Engineer: The site is a mostly helical face of a STAS/SEC14 domain-containing protein from Hymenobacter, where exposed hydrophobic side chains lie among polar and charged ones. How does a 65-residue minibinder cover the greasy parts while satisfying their neighbours?

The target sequence is MAFSPQHTRLYFENAVGRLLEVAAPFNCAIVQYKPGKRNFEEMQAFLTHTRQLLVSRNWYKILNDQRDMTAFSEQERQWIAEHWLNASPKGTPLHHVAVLLSHDVFARLSMNLIINEARELGLVYRLFEEEASATAWLQQLR

The starting binder is MRDDDDDDDEEEEESAEKLREYIRMAQRFLAIIRRGGDRGDDDRALQLKLLQEFLEALIEFLRRQ

The two are predicted to dock like this:
Amino acid sequence: MAFSPQHTRLYFENAVGRLLEVAAPFNCAIVQYKPGKRNFEEMQAFLTHTRQLLVSRNWYKILNDQRDMTAFSEQERQWIAEHWLNASPKGTPLHHVAVLLSHDVFARLSMNLIINEARELGLVYRLFEEEASATAWLQQLR
Amino acid sequence: MRDDDDDDDEEEEESAEKLREYIRMAQRFLAIIRRGGDRGDDDRALQLKLLQEFLEALIEFLRRQ
């Protein structure tokens, strides 16, 4: 039986976004950003819970839905680089992130800065305009 | 009262700070493009399209100030 989006479960939610889990056979975290200005401590909590989910499930697939996201601030980008991108222990699966591009061009630019740093660390990030294409790519991964 | 400098000071400072932030992001993005010119074939077309869209959006932002 094919999986269904209806079997998606909410793992964590705050003002920054919603973190959903999609269990087998997908084994994917869905990160959905909400519109609007973000509180920095809530941003840290959101990404910390995302890491906790991935580690606890030993998952490596992320659908990063940024369609409603506003641009990352400089402070947010610095924190992500220091604490999110560099936090993967050796021997864990290399994260594969499908990014659904924001409707806001400034947000897309701010995400591209992060992607450049992620790629220098060997992380796999791909950009998509369509959800179906992003989902299809993640489904092709082993 | 159509215009009031006291009420507009906070809005002008907020807009100026946003513009400075956008310029800093653009400078970093341009540096990335220059360093990675012959790499990352998969995303190069998207990077160039994003640069074009960013410049158009920045021009529109400036026209509304």
């Amino acid at each position: 039986m094919a999986f269904s989006p209806q079997h998606t479960r909410l793992y964590f939610e705050n003002a920054v976004g919603r973190l959903l889990e999609v269990a087998a056979p997908f084994n994917c975290a869905i990160v959905q950003y909400k519109p609007g200005k973000r509180n920095f401590e809530e941003m840290q909590a959101f990404l910390t819970h995302t890491r906790q989910l991935l580690v606890s499930r030993n998952w490596y697939k992320i659908l990063n839905d940024q369609r409603d996201m506003t641009a990352f601030s400089e402070q947010e980008r610095q924190w992500i680089a220091e604490h999110w991108l560099n936090a993967s222990p050796k021997g864990t699966p290399l994260h594969h992130v499908a990014v659904l591009l924001s409707h806001d061009v400034f947000a897309r630019l701010s995400m591209n800065l992060i992607i450049n740093e992620a790629r220098e660390l060997g992380l796999v990030y791909r950009l998509f305009e369509e959800e179906a294409s992003a989902t299809a790519w993640l489904q092709q991964l082993r | 009262m159509r215009d009031d400098d006291d009420d507009d000071d906070e809005e002008e400072e907020e807009s100026a700070e946003k513009l400075r932030e956008y310029i800093r992001m653009a400078q970093r993005f341009l540096a990335i493009i220059r360093r990675g010119g012959d790499r990352g074939d998969d995303d190069r077309a998207l990077q160039l399209k994003l640069l074009q869209e960013f410049l158009e959006a920045l021009i529109e932002f400036l026209r509304r100030q």

Analyst: It presents two helices to a patch formed by target F106, L109 and L113, with salt bridges to target E74, R108 and R119 around the edge. All the structures and binding changes here come from a computational model, not from measurement.

Engineer: Take Y to N at position 22 with G to N at position 40. Binder Y22, in the first helix, rests on target F106, while G40 sits in a loop with no lasting contact. Is this mutant an improvement over the starting design?

Analyst: No, it is a predicted step backward, and no reliable bound arrangement emerges. Losing the aromatic contact may be responsible, but this pair cannot separate the substitutions. The starting design remains the running best.

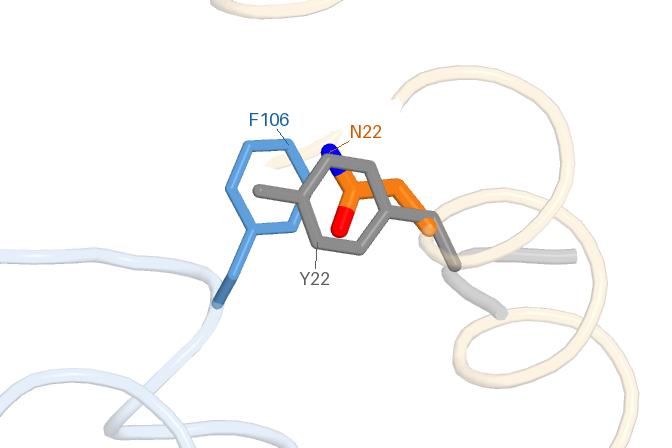
Y to N at binder position 22 beside target F106, with the old side chain gray, the new one orange and target residues blue. These views use one predicted model apiece and draw its polar contacts as dashes; the discussion ignores those that don't recur across predictions.

Engineer: How would you characterise the impact of Y to N at position 22 alone, again replacing the ring against target F106?

Analyst: The modelled bound state is destabilised, and its geometry is again uncertain. This substitution is enough to do harm, probably because a small polar amide covers a phenyl ring poorly. Y22 stays.

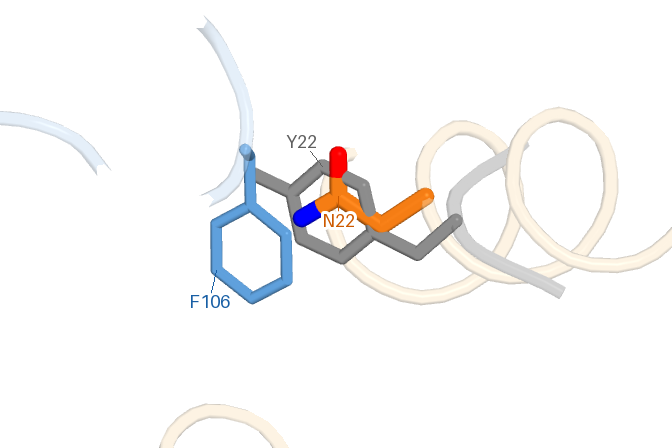
Y to N at binder position 22, with target F106.

Engineer: Next are R to L at position 28 and L to V at position 30, in the first helix. R28 forms a salt bridge with target E74 and leans on L113, while L30 has no regular target partner. Does the binder attach better?

Analyst: Yes, it is predicted to attach far better, and this mutant becomes the running best. L28 gives up the salt bridge but still meets target L113, and V30 stays out of contact. Leucine plausibly suits that hydrophobic neighbour better than arginine, though V30 could contribute through the binder's fold.

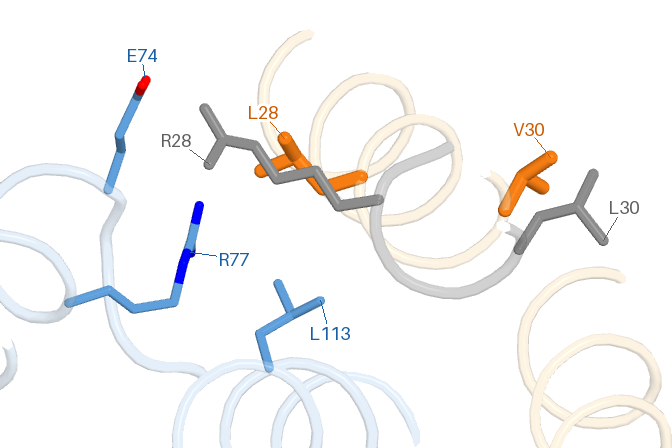
R to L at binder position 28 and L to V at position 30, with target E74, R77 and L113.

Engineer: In the same helix, R24 lies against target E74 in a salt bridge, and F29 touches target L109 and L113. Does R to N at position 24 with F to W at position 29 improve binding?

Analyst: No, a large regression is predicted, with no dependable placement of the binder. Asparagine cannot supply the charge, and tryptophan may be too bulky, but either could be the cause. Neither is kept.

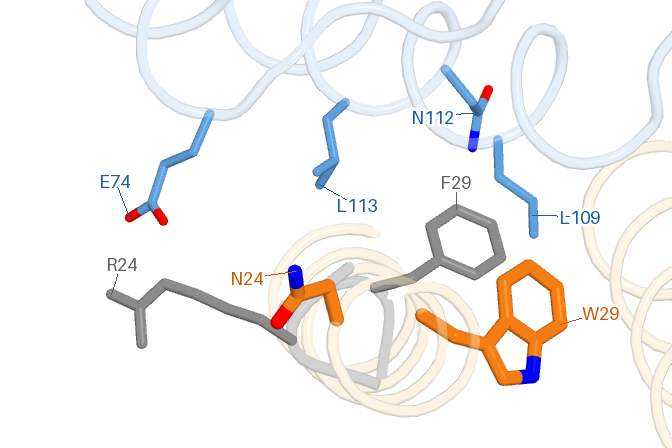
R to N at binder position 24 and F to W at position 29, with target E74, L109, N112 and L113.

Engineer: Does F to Q at position 29, replacing that ring against target L109 and L113, disrupt association?

Analyst: No, predicted association is promoted, making this the running best. Q29 still touches target L109 and adds a hydrogen bond to N112. The position seems to straddle a boundary, where glutamine's methylenes can meet a leucine while its amide finds a polar partner. Other contacts adjust too, with binder M25 touching target L109 and leaving R77.

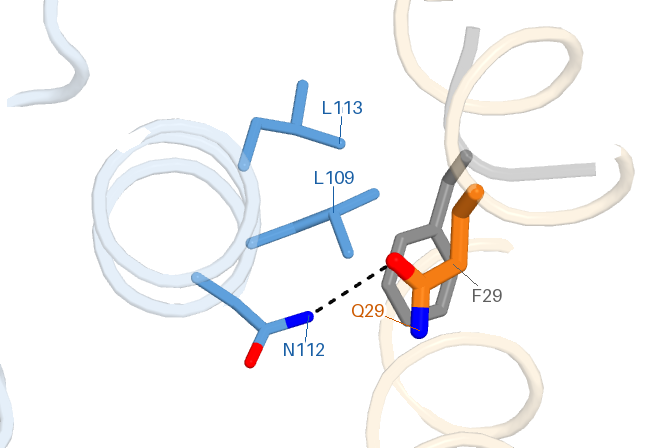
F to Q at binder position 29, with target L109, N112 and L113.

Engineer: F54, in the binder's second helix, nestles against target F106 and L109. Is F to A at position 54 an improvement over the running best?

Analyst: No, it is a large predicted step backward, so F54 stays. A54 reaches only target L109, and binder R24 loses its salt bridge to E74. A methyl group probably leaves too much of the hydrophobic patch uncovered.

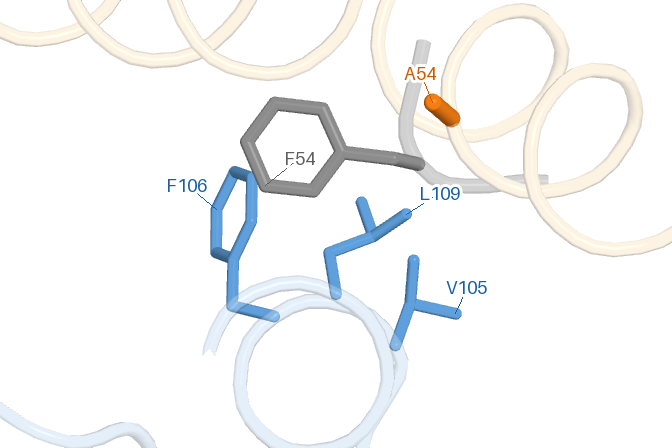
F to A at binder position 54, with target V105, F106 and L109.

Engineer: Further along that helix, F61 only grazes target F106. What does F to L at position 61 do to the bound state?

Analyst: Its predicted stability is essentially unaltered, and the running best stands. L61 makes the same glancing contact, suggesting that this peripheral position does not need a ring. A hydrogen bond appears between binder Q47 and target N116, without evident benefit.

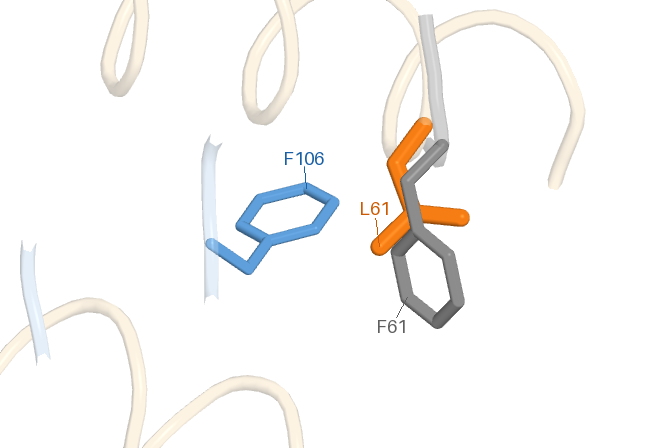
F to L at binder position 61, with target F106.

Engineer: After Y to T at position 22, which changes the side chain resting on target F106, does the binder attach better?

Analyst: No, it is expected to attach far less well, and Y22 is retained. T22 still touches F106, so contact alone is evidently insufficient. Like asparagine, threonine probably offers too little surface to replace a broad ring.

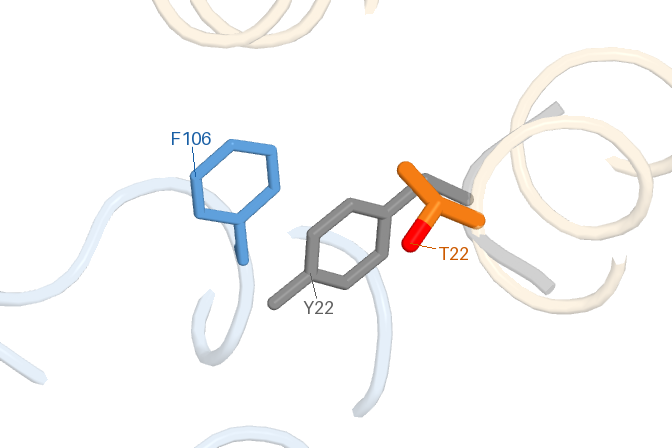
Y to T at binder position 22, with target F106.

Engineer: Consider K to R at position 49 with F to I at position 54. Binder K49 pairs with target E129 near the like-charged R108, and F54 covers target F106 and L109. Does this mutant improve binding?

Analyst: No, the prediction is a large regression with no trustworthy docking, so both are dropped. Isoleucine may fill the ring's space poorly, but arginine's share of the loss is unknown.

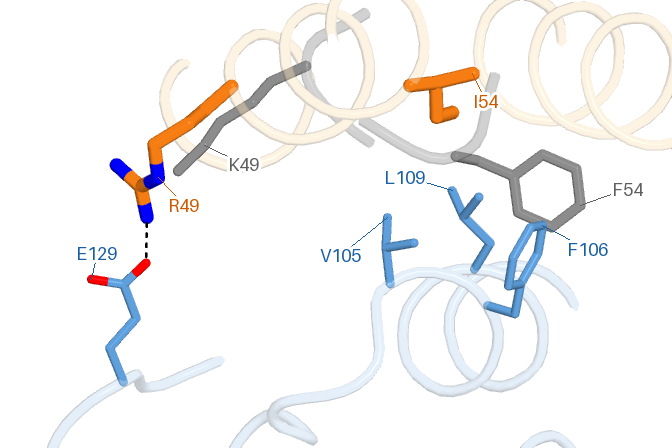
F to I at binder position 54 and K to R at position 49, with target V105, F106, L109 and E129.

Engineer: D9, early in the binder's first helix, has no persistent target contact. Does D to P at position 9 disrupt association?

Analyst: No, predicted association is unaffected, and the running best is unchanged. P9 also stays off the target, while binder Q47 gains a hydrogen bond to target N116. Proline usually disturbs helices, but this spot is presumably too remote to matter.

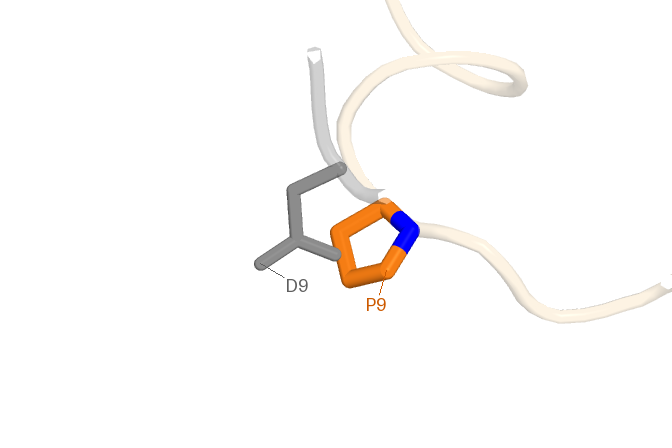
D to P at binder position 9, with no target residue near enough to draw.

Engineer: Now pair F to A at position 54 with L to I at position 58. In the binder's second helix, F54 meets target F106 and L109, and L58 brushes F106. Is that an improvement?

Analyst: No, it is a large step backward in predicted binding, and neither carries forward. I58 and binder M25 now lie against target F106, but A54 only skims V105, F106 and L109. Extra contact from neighbours apparently cannot replace the ring.

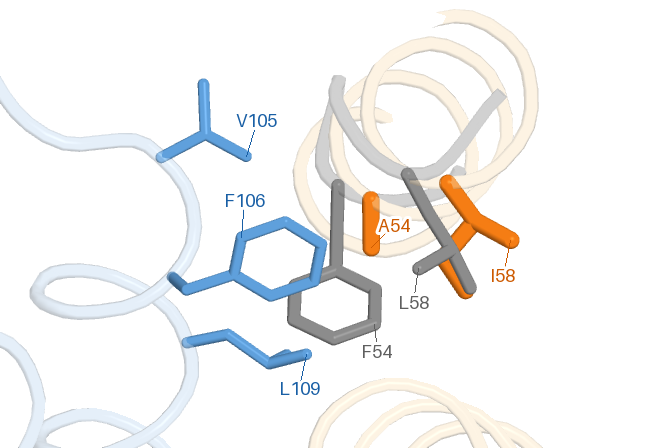
F to A at binder position 54 and L to I at position 58, with target V105, F106 and L109.

Engineer: How does the bound state respond to D to P at position 9 with Y to N at position 22? D9 is off the interface, and Y22 contacts target F106.

Analyst: It is greatly destabilised in the model, so the running best holds. P9 makes no steady contact, and N22 still reaches F106. Since the proline is neutral alone, losing the tyrosine is the likely cause.

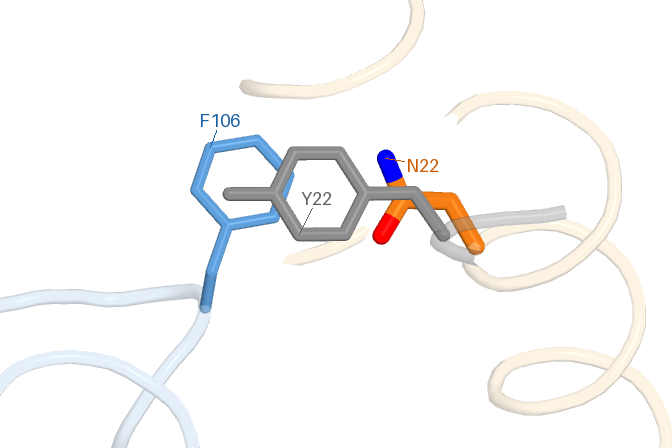
Y to N at binder position 22, with target F106.

Engineer: With F to M at position 54, where the ring sits against target F106 and L109, does the binder attach better?

Analyst: No, it is predicted to attach far less well, and F54 remains. M54 touches both residues, so the contacts alone do not explain the loss. A flat, rigid ring may fit here in a way that a flexible hydrophobic chain cannot.

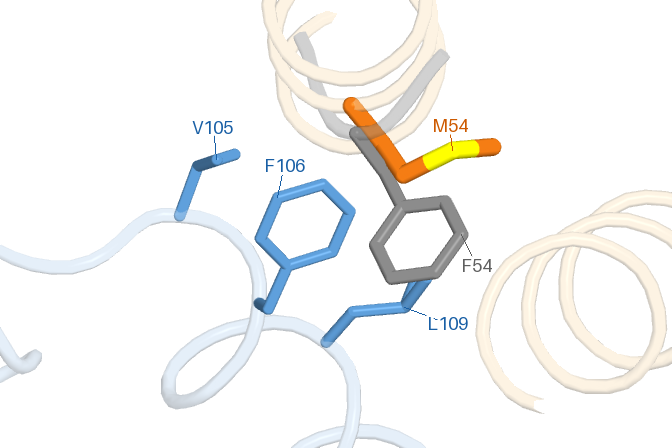
F to M at binder position 54, with target V105, F106 and L109.

Engineer: A57, in the binder's second helix, sits against target V105 and F106. Does A to F at position 57 improve binding?

Analyst: No, it brings a large computed regression and is not kept. The binder shifts, F57 finds no stable target contact, and binder R24 loses its salt bridge to target E74. New contacts, including binder D43 with target R126, do not compensate. There is probably no room for a ring where the alanine fits.

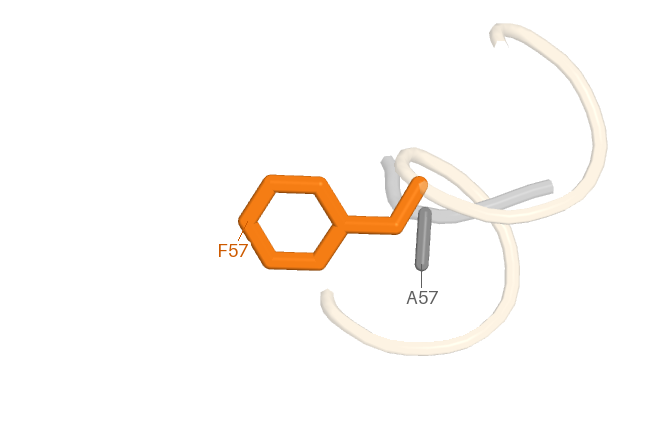
A to F at binder position 57, with the old binder overlaid on the new pose and no target residue near enough to draw.

Engineer: Neither D6 nor E17 in the binder's first helix regularly touches the target. Does D to P at position 6 with E to A at position 17 disrupt association?

Analyst: No, modelled association is about the same, leaving the running best in place. Both new residues stay clear of the target. Binder E21 trades its proximity to the like-charged target E74 for a salt bridge with R77 and contact with S73, which looks favourable but yields no clear gain.

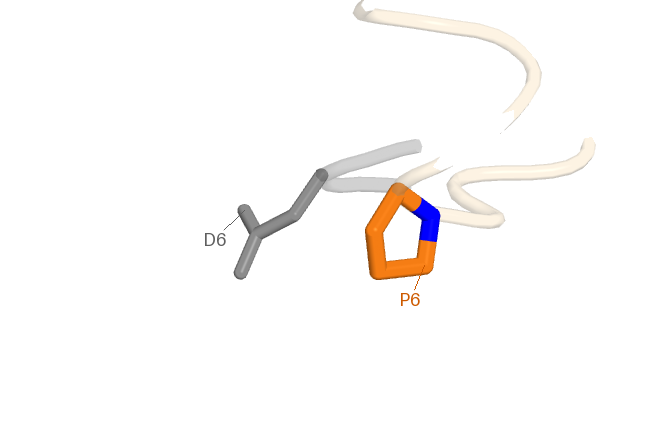
D to P at binder position 6, with no target residue near enough to draw.

Engineer: Is Y to N at position 22 with L to I at position 58 an improvement? Y22 rests on target F106, which L58 touches lightly.

Analyst: No, it is a large predicted step backward with no well-defined complex, and both are discarded. That fits the other losses of Y22, though isoleucine's own effect is not isolated.

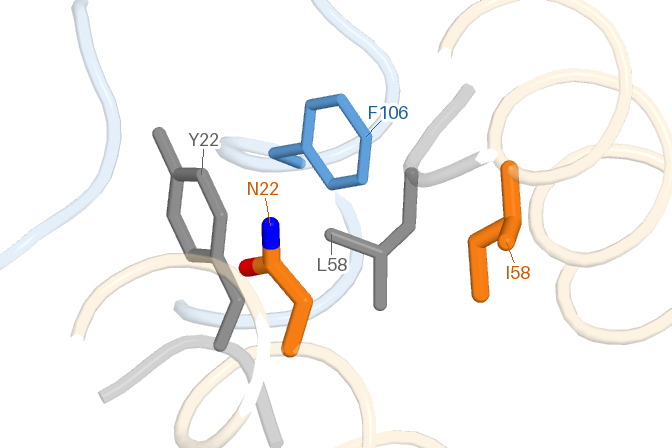
Y to N at binder position 22 and L to I at position 58, with target F106.

Engineer: What is the impact of Q to N at position 47 with F to V at position 54? In the binder's second helix, Q47 hydrogen-bonds to target N112, and F54 meets target F106 and L109.

Analyst: The predicted bound state is greatly destabilised, so neither is adopted. N47 only just reaches N112, and V54 keeps L109 but loses F106. Both side chains are shorter, and lost reach at either could contribute.

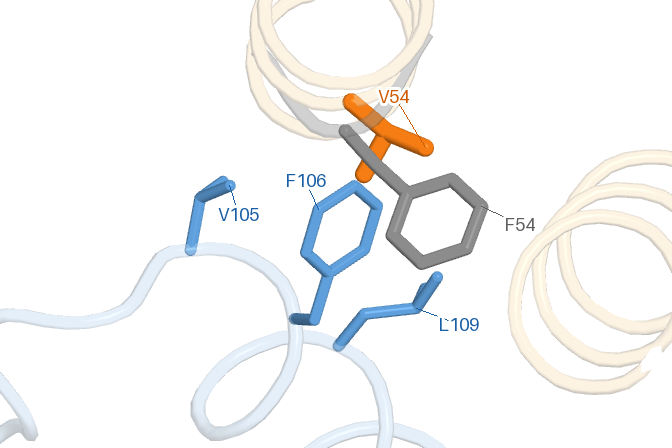
F to V at binder position 54, with target V105, F106 and L109.

Engineer: Which design comes out best overall?

Analyst: The one carrying R to L at position 28, F to Q at position 29 and L to V at position 30. It is predicted to bind far better than the start, with a confidently modelled interface.

Its sequence is MRDDDDDDDEEEEESAEKLREYIRMAQLQVAIIRRGGDRGDDDRALQLKLLQEFLEALIEFLRRQ

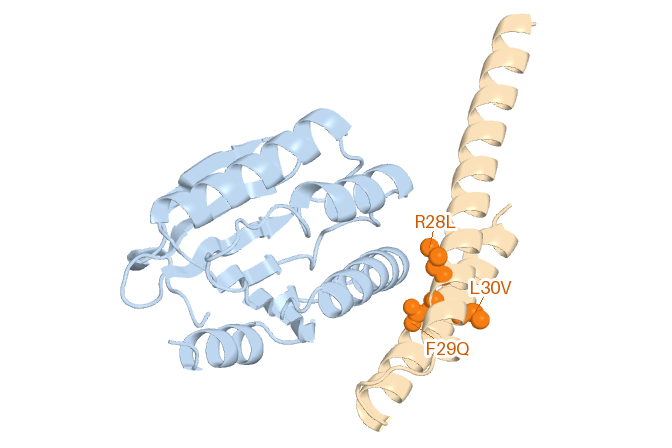
The whole final complex, with the target pale blue, the binder pale orange and side chains that differ from the start as orange spheres.

Engineer: What does this target want from a binder?

Analyst: The predictions favour aromatic rings at binder positions 22 and 54 against target F106, with F54 also covering L109, and a small residue at 57 beside target V105 and F106. Along the first helix, they favour glutamine at 29, spanning target L109 and N112, and leucine at 28 against L113, although that gain comes together with V30.

The favoured design also keeps M25 on the hydrophobic patch, Q47 bonded to target N112, and salt bridges from binder R24, D43, K49 and E53 to target E74, R119, E129 and R108, respectively. None of these is tested alone. The substitutions at 6, 9, 17 and 61 make little difference. The predictions argue against smaller or non-aromatic replacements at 22 and 54, even ones that preserve contact, and against bulk at 57.